# Shaping a nanobody loop against a T2SS/T4P/T4SS family ATPase

The target was an ATPase of the T2SS/T4P/T4SS family from Pseudomonadota, possibly just one domain of the protein. The site combined a helical face with a nearby patch of strand and loop. All structures and binding effects here were computed, not measured, and may be mistaken.

Target sequence: MGTMERILRLMADKKASDVYLSANAPAMIKINGQAVPINNQLLPADATRALLAEVLPAHRMEELDTSGELNMAYAIEGAGNFRFSAMRQRGSIAAVIRYIASEIPPLASLQVPMILADLIMEKRGLLLMVGSTGAGKSTTLASMMDHRNESTTGHILTIEDPVEFIFRNKKCVVNQREVG

Starting nanobody: QVQLVESGGGSVQAGGSLRLSCAASGQTSSISQMGWFRQAPGKEREGVAALSISTGKTYYADSVKGRFTVSLDNAKNTVYLQMNSLKPEDTALYYCAAMKFDLLNLLNAILFDYWGQGTQVTVSA

Predicted starting complex, target first:
């Protein structure tokens, strides 16, 4: 197992949102909104490219070298999906890796009122979920939509900032759009 | 699940020595690194030393290099912290900790998965 894959599996295990790689800094992992170094070693100028090359195809690495930009998805079975964003900045490559969780918790497994299962099944109307940052709004909304996804046919369109969960098409077709 | 139990804490005069032990039990095959953290009153918890179980590679905070030695007894699933030339500023509650990933040699507490209850070390002037 290479170093990059170990970092990706660490992200999944810790439910980290991001990893940041840049020259002359330690690799950083963001957990619960706090970015911390993975270890005390500063990344050499070529380290970010070498780490990306461990997992990304050679033709995409050549694309990064030529155009100075790379955006692509990468998946690890059983761990989740990752979004790689890399760019050349100030003579070196910097990268951000975002973790996207692979599973949506069932609505019944959340400690929320079960009337939400009925509310999301309404054929028309507006539902507002209000609360402070970190109150569980995104998880609750995802679980409600996945309940509908399992229960009736239709089309679910989301606009998210950022995408935190990947839906599978069940009885509905689900399209997710990330702002930005 | 992994349980960690520390022992060996106590009181000692400056310049003295103590040896801490941490016994691991449960699913110990899932652990890749073990280490020691400490927390003095009114301060944040800080890393002291860590050891990779598979490679034996060790890592130390600058404040303890040359004075502290971390070691492992695989047969007993026990990690030790030998503390020499102790100073009053070493006074703290010392925690044993373990993590599942072996690429990490940093003493960052948020990355460690399992924690002991702590053992007190007091160094008098």

Residues are numbered sequentially along each chain, without an antibody numbering scheme. The starting binder gripped through CDR3. Its K100 and D113 formed salt bridges with target D13 and K14 respectively, F101 lay against the helix, and L103, L106, N108, I110 and L111 covered the strand and loop. Each variant was built on and compared with the parent sequence, meaning the best design up to that point.

## 1. L106M+L111R+F112Y

L106M+L111R+F112Y was likely a large setback. In the parent's CDR3, L106 and L111 rested on target I38, L111 made a backbone hydrogen bond to K14, and F112 grazed K14. The variant had no reliable pose. Arginine may have been ill suited to a spot between a hydrocarbon side chain and a positive lysine.

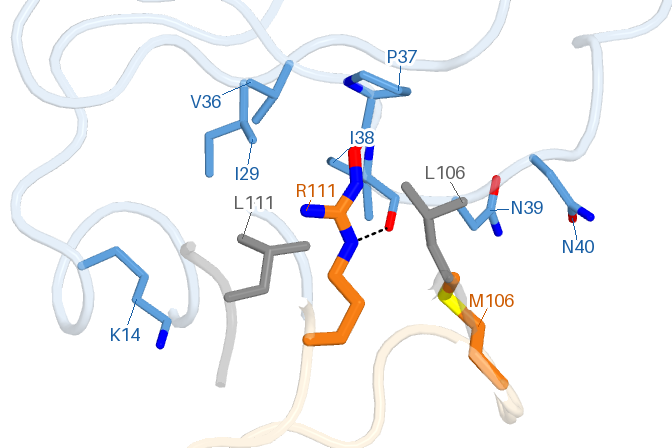
L111R and L106M near target K14, I38 and N39, with old side chains gray, new ones orange and target residues blue. Each close-up shows one of several predicted models, with close polar atoms joined by dashes; the text goes by what most predictions agree on, which may be fewer bonds.

## 2. N105S+N108I+D113F

Predicted binding after N105S+N108I+D113F deteriorated sharply. Binder N105 had brushed target N39 and Q41, N108 had rested on V36, and D113 had paired with K14. Phenylalanine cannot form that salt bridge, a plausible cost, but no dependable model of the complex emerged to show it.

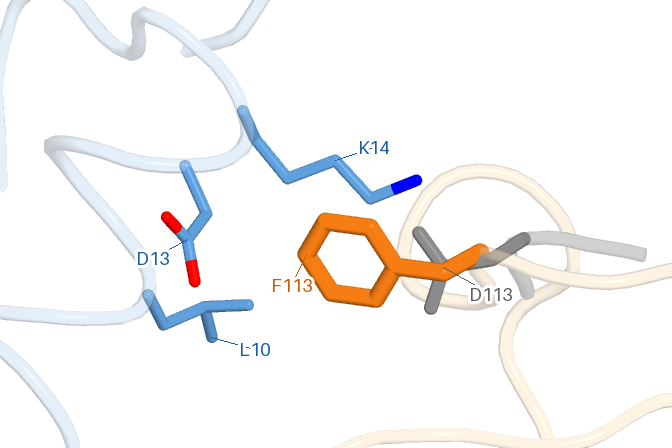
D113F beside target L10, D13 and K14.

## 3. K57N+L103Q+I110E

K57N+L103Q+I110E greatly impaired modelled binding. K57, in CDR2, had no steady contact, whereas binder L103 covered target I38 and I110 covered I31 and V36. The variant's placement was uncertain. Putting an amide and an acid against these hydrophobic residues probably meant shedding water without gaining polar partners.

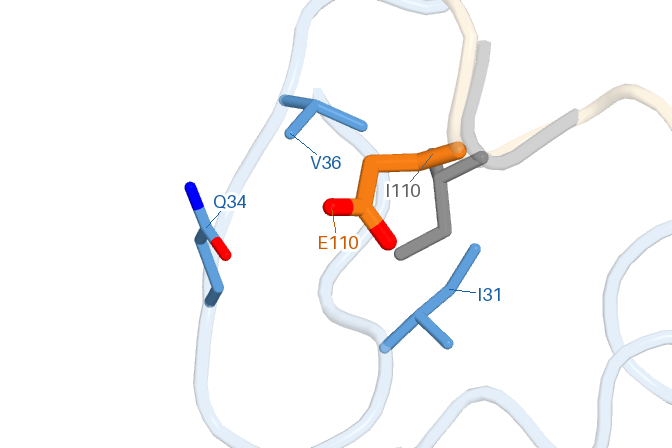
I110E near target I31, Q34 and V36.

## 4. L103V+N105L+L106T

L103V+N105L+L106T raised the predicted affinity, and this variant became the parent sequence. Where leucine had touched target I38, V103 nestled against R6, I7 and L10 on the helix. L105 replaced a glancing contact with a backbone hydrogen bond to N39. T106 traded packing on I38 and N39 for a hydrogen bond to the I38 backbone, which a leucine side chain cannot make. The loop seemingly fitted better, though no one substitution could be credited.

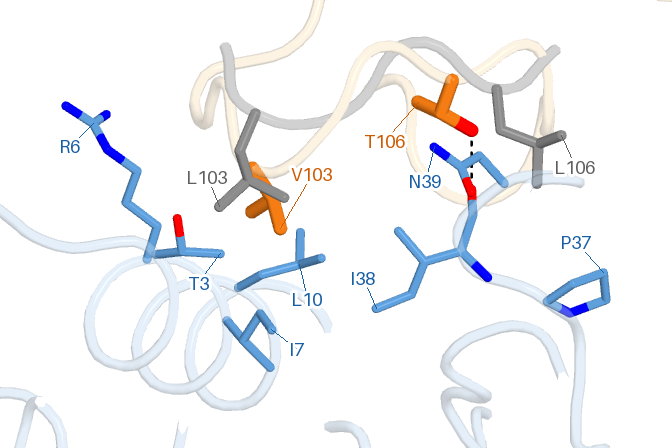
L103V and L106T among target R6, I7, L10, I38 and N39.

## 5. K100L+V103I+I110Q

K100L+V103I+I110Q yielded what was expected to be a much looser binder, with no trustworthy pose. Leucine could not keep binder K100's salt bridge to target D13, and glutamine put a polar group where I110 had met I31. Either could have mattered, so the variant said little about the modest enlargement of V103 against the helix.

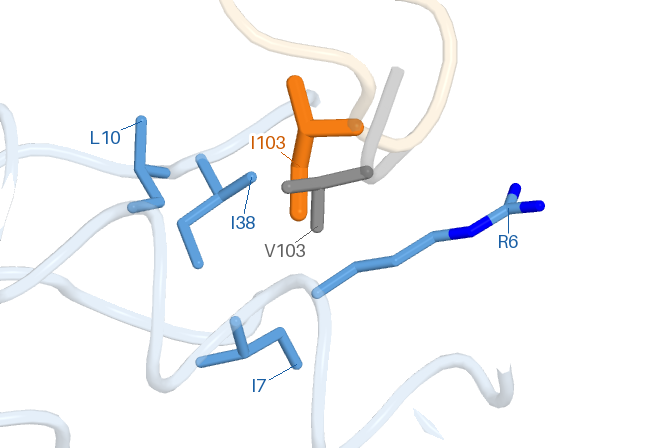
V103I near target R6, I7, L10 and I38.

## 6. D102M+V103E+L111Y

For the D102M+V103E+L111Y variant, computed affinity fell steeply, and the binding mode was unresolved. Binder D102 had only skimmed target R6. Glutamate at 103 might have reached R6, but it also brought charge toward I7 and L10. Tyrosine may have been too bulky for L111's place against I38.

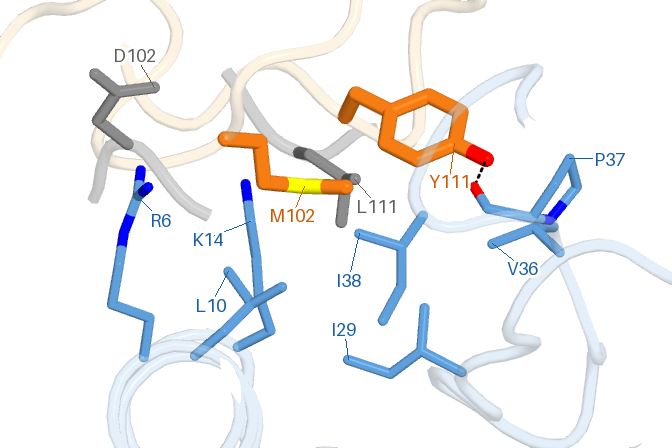
L111Y and D102M with target R6, L10, K14 and I38.

## 7. L111V+F112Q

L111V+F112Q was likely a major setback, and no convincing complex was obtained. Binder F112 had hardly met target K14, so suspicion fell on the shorter valine, which might not reach I38 as L111 had. F112 could also have supported the loop's own shape.

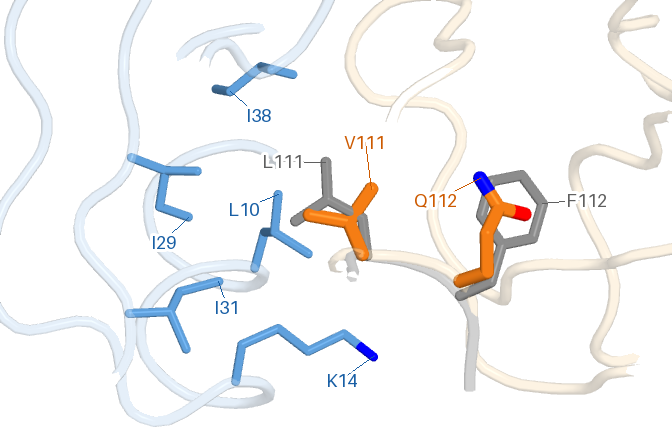
L111V and F112Q near target L10, K14 and I38.

## 8. Y59R+K100A+L111F

After Y59R+K100A+L111F, predicted binding deteriorated badly, leaving the pose in doubt. Y59, in CDR2, had lightly touched target N40 and Q41. Alanine removed the charge that K100 offered D13, while phenylalanine set a rigid ring where L111 met I38. Both were plausible penalties.

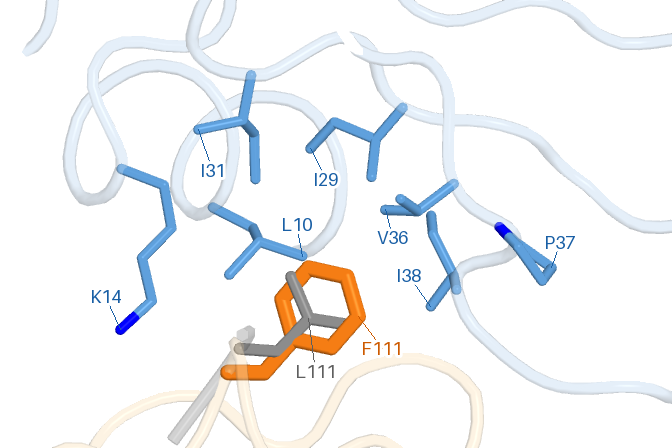
L111F among target L10, K14, I31 and I38.

## 9. M99Y+F112E+D113Q

M99Y+F112E+D113Q impaired modelled binding. At the start of CDR3, M99 had just reached target L10, whereas Y99 lay against L10, D13 and K14 and hydrogen-bonded to D13. E112, which replaced a marginal contact, and I110 both gained backbone hydrogen bonds to K14.

However, Q113 gave up the salt bridge to K14, F101 came away from L10 and D13, and L105 lost its bond to N39. The new contacts apparently did not repay those losses, and tyrosine may have displaced F101.

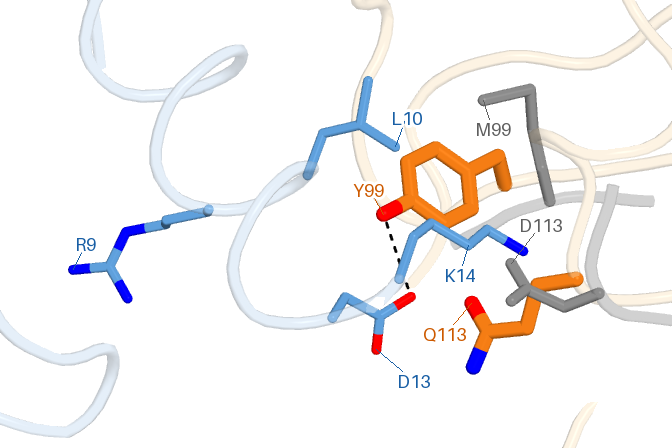
M99Y and D113Q beside target L10, D13 and K14.

## 10. Y59F+I110G+F112D

Y59F+I110G+F112D lowered the predicted affinity drastically, and no credible pose remained. Binder Y59 and F112 had been peripheral, but glycine removed the side chain with which I110 covered target I31. It may also have made the loop too flexible at that point.

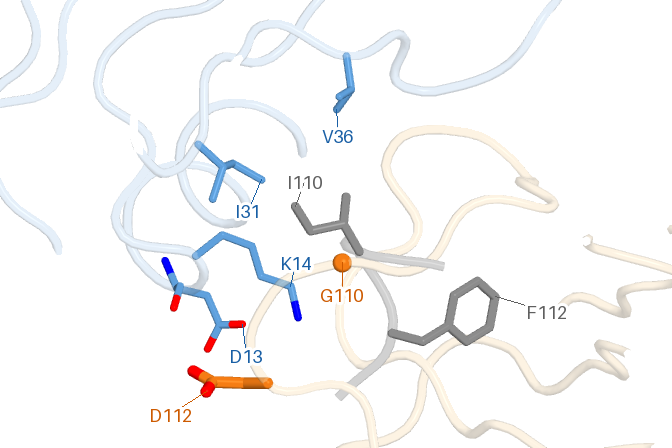
I110G and F112D near target D13, K14, I31 and V36, with the variant laid onto the earlier design's pose.

## 11. D102G+L105F+L111I

D102G+L105F+L111I yielded a far looser binder in the prediction, without a clear docking position. The parent's D102 had grazed target R6, and L105 and L111 had made backbone bonds to N39 and K14. Such bonds depend on loop geometry, which a flexible glycine, a larger ring or isoleucine's branching near the backbone could each have disturbed.

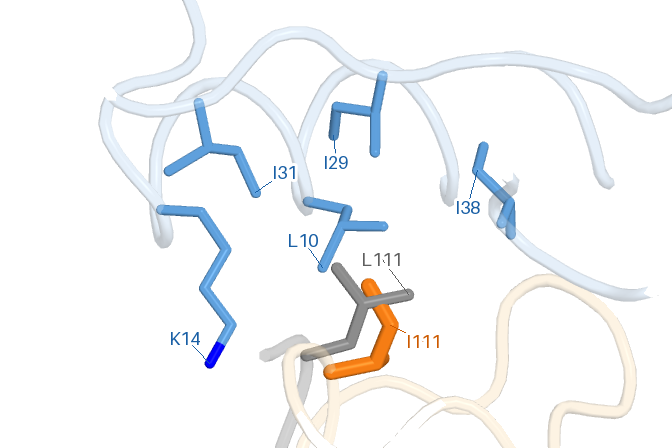
L111I near target L10, K14, I29, I31 and I38.

## 12. V103W+D113E

For the V103W+D113E variant, expected affinity fell. Binder W103 lay on target T3 and R6, losing valine's contacts with I7 and L10, perhaps because the ring was too large to settle there. E113 stayed near the like-charged D13 but no longer paired with K14, so keeping the charge did not preserve the bridge. New contacts from binder Y59 to N40 and L111 to L10 evidently did not compensate.

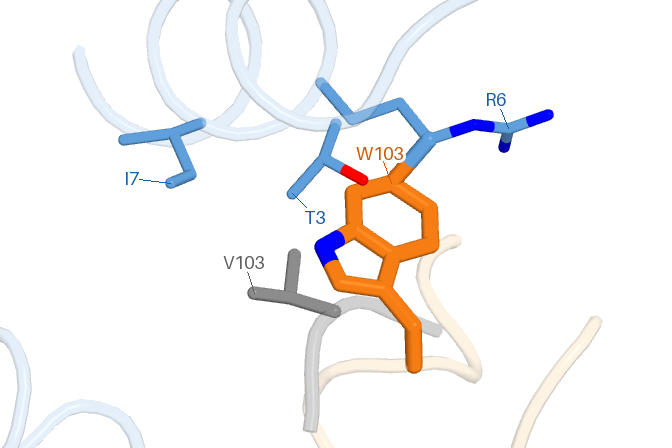
V103W near target T3, R6 and I7, with the old binder laid onto the new pose.

## 13. S30I+N108Q+F112Y

S30I+N108Q+F112Y was likely an improvement and became the parent sequence. Position 30, in CDR1, had no steady contact before or after, and Y112 skimmed target K14 as phenylalanine had. N108, which by then hydrogen-bonded to the P37 backbone, gave way to a longer glutamine resting against P37. Binder L111 gained contact with L10, while L105 lost its bond to N39. Better packing may have helped, but the contacts did not clearly explain the gain.

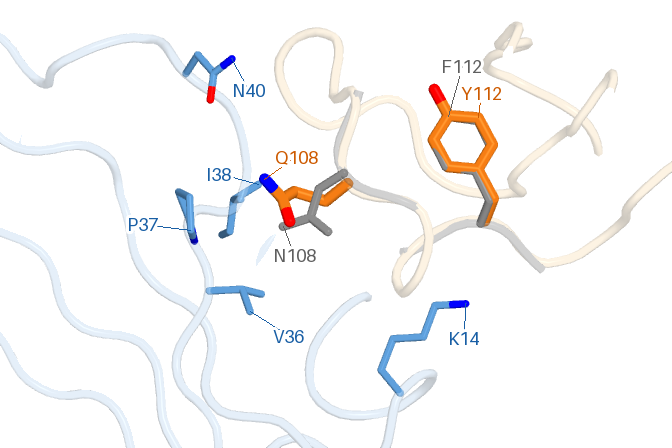
N108Q and F112Y with target K14, V36 and P37.

## 14. F101Y+Q108F

Modelled binding after F101Y+Q108F deteriorated markedly, and the binder could not be placed reliably. Its F101 had lain across target R9, L10 and D13, and Q108 against P37. The added hydroxyl may have fitted poorly on the helix, or the new ring may have crowded the strand.

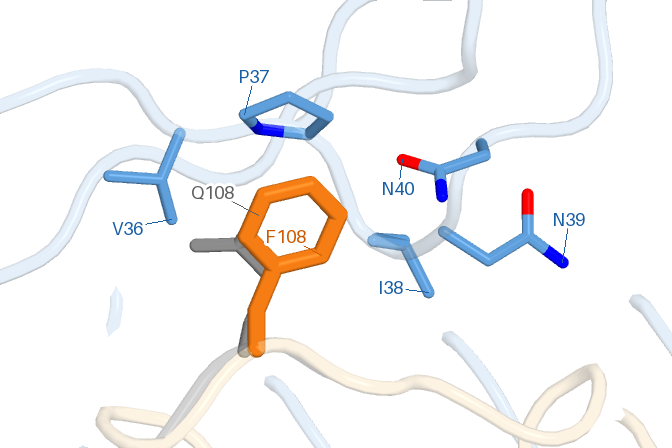
Q108F near target V36, P37 and I38.

## 15. V103E+Q108P+L111A

V103E+Q108P+L111A severely impaired predicted binding and left no settled pose. Glutamate again put charge in a largely hydrophobic spot, where binder V103 touched target R6, L10 and I38. Proline constrained the backbone where Q108 had met P37, and alanine removed most of the side chain that L111 laid on L10. Any of these could have contributed.

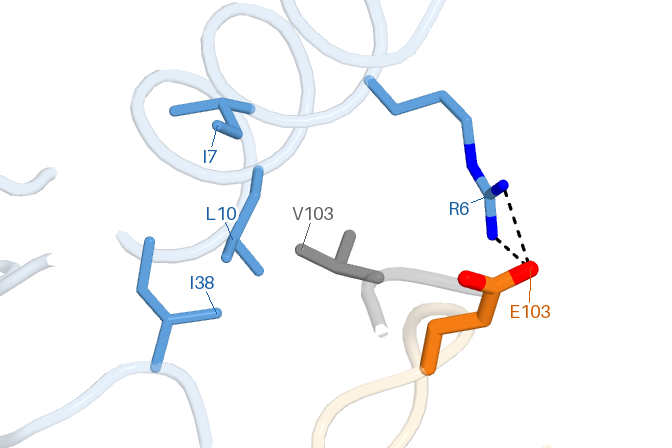
V103E among target R6, I7, L10 and I38.

## 16. S32K+L104G

S32K+L104G raised the computed affinity substantially and was carried forward. Position 32, in CDR1, made no steady contact with either side chain. Binder L104 had made a backbone hydrogen bond to target N39, which G104 only brushed. Instead, V103 bonded to N39 through its backbone, L105 formed a backbone-to-backbone bond with N40, and Y59 settled against N40. Glycine's freedom plausibly let CDR3 lie closer along the target loop, although an effect of S32K could not be excluded.

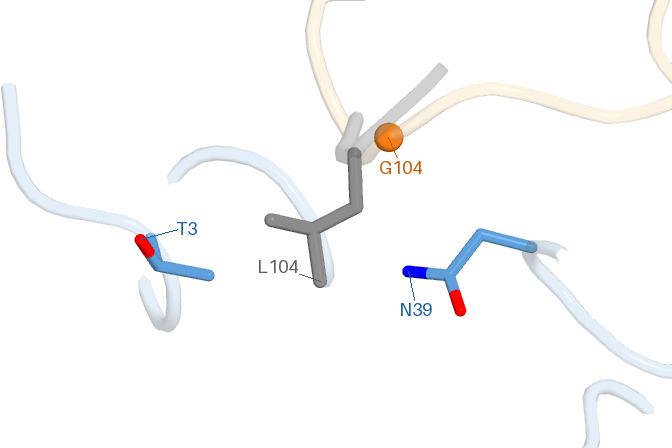
L104G near target T3 and N39.

## The resulting design

The best design was variant 16, carrying S30I+S32K+L103V+L104G+N105L+L106T+N108Q+F112Y. It was predicted to bind far better than the starting nanobody, with a confidently modelled interface.

Final sequence: QVQLVESGGGSVQAGGSLRLSCAASGQTSIIKQMGWFRQAPGKEREGVAALSISTGKTYYADSVKGRFTVSLDNAKNTVYLQMNSLKPEDTALYYCAAMKFDVGLTLQAILYDYWGQGTQVTVSA

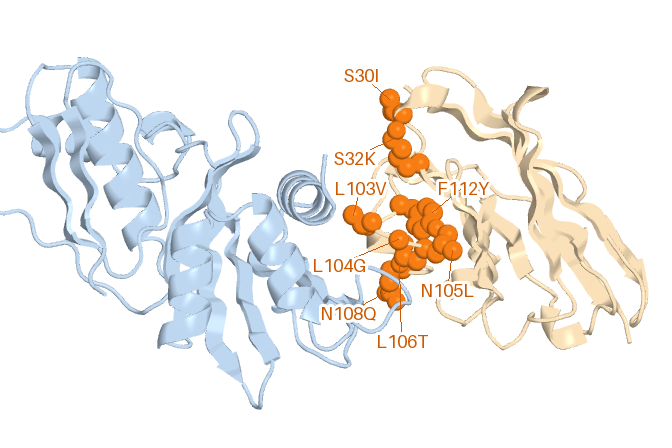
The final complex, with the target pale blue, the binder pale orange and side chains that differ from the start as orange spheres.

## What this target wants from a binder

The predictions favored a hydrophobic CDR3 surface flanked by matched charges. Binder F101 covered target R9, L10 and D13, compact V103 fitted among R6, I7, L10 and I38, I110 covered I31, and L111 spanned L10 and I38. K100 supplied a positive partner for target D13, and D113 a short acidic one for K14.

Along the target's strand and loop, they favored Q108 against V36 and P37, a small hydrogen-bonding T106 at the I38 backbone, and Y59 against N40. Flexible G104 accompanied backbone bonds from binder positions 103 and 105 to N39 and N40.

The models disfavored variants that broke either salt bridge, put polar or very bulky residues at binder position 103, or replaced I110 or L111, even conservatively in the case of L111. Because every variant combined substitutions, these preferences remained inferences about individual positions.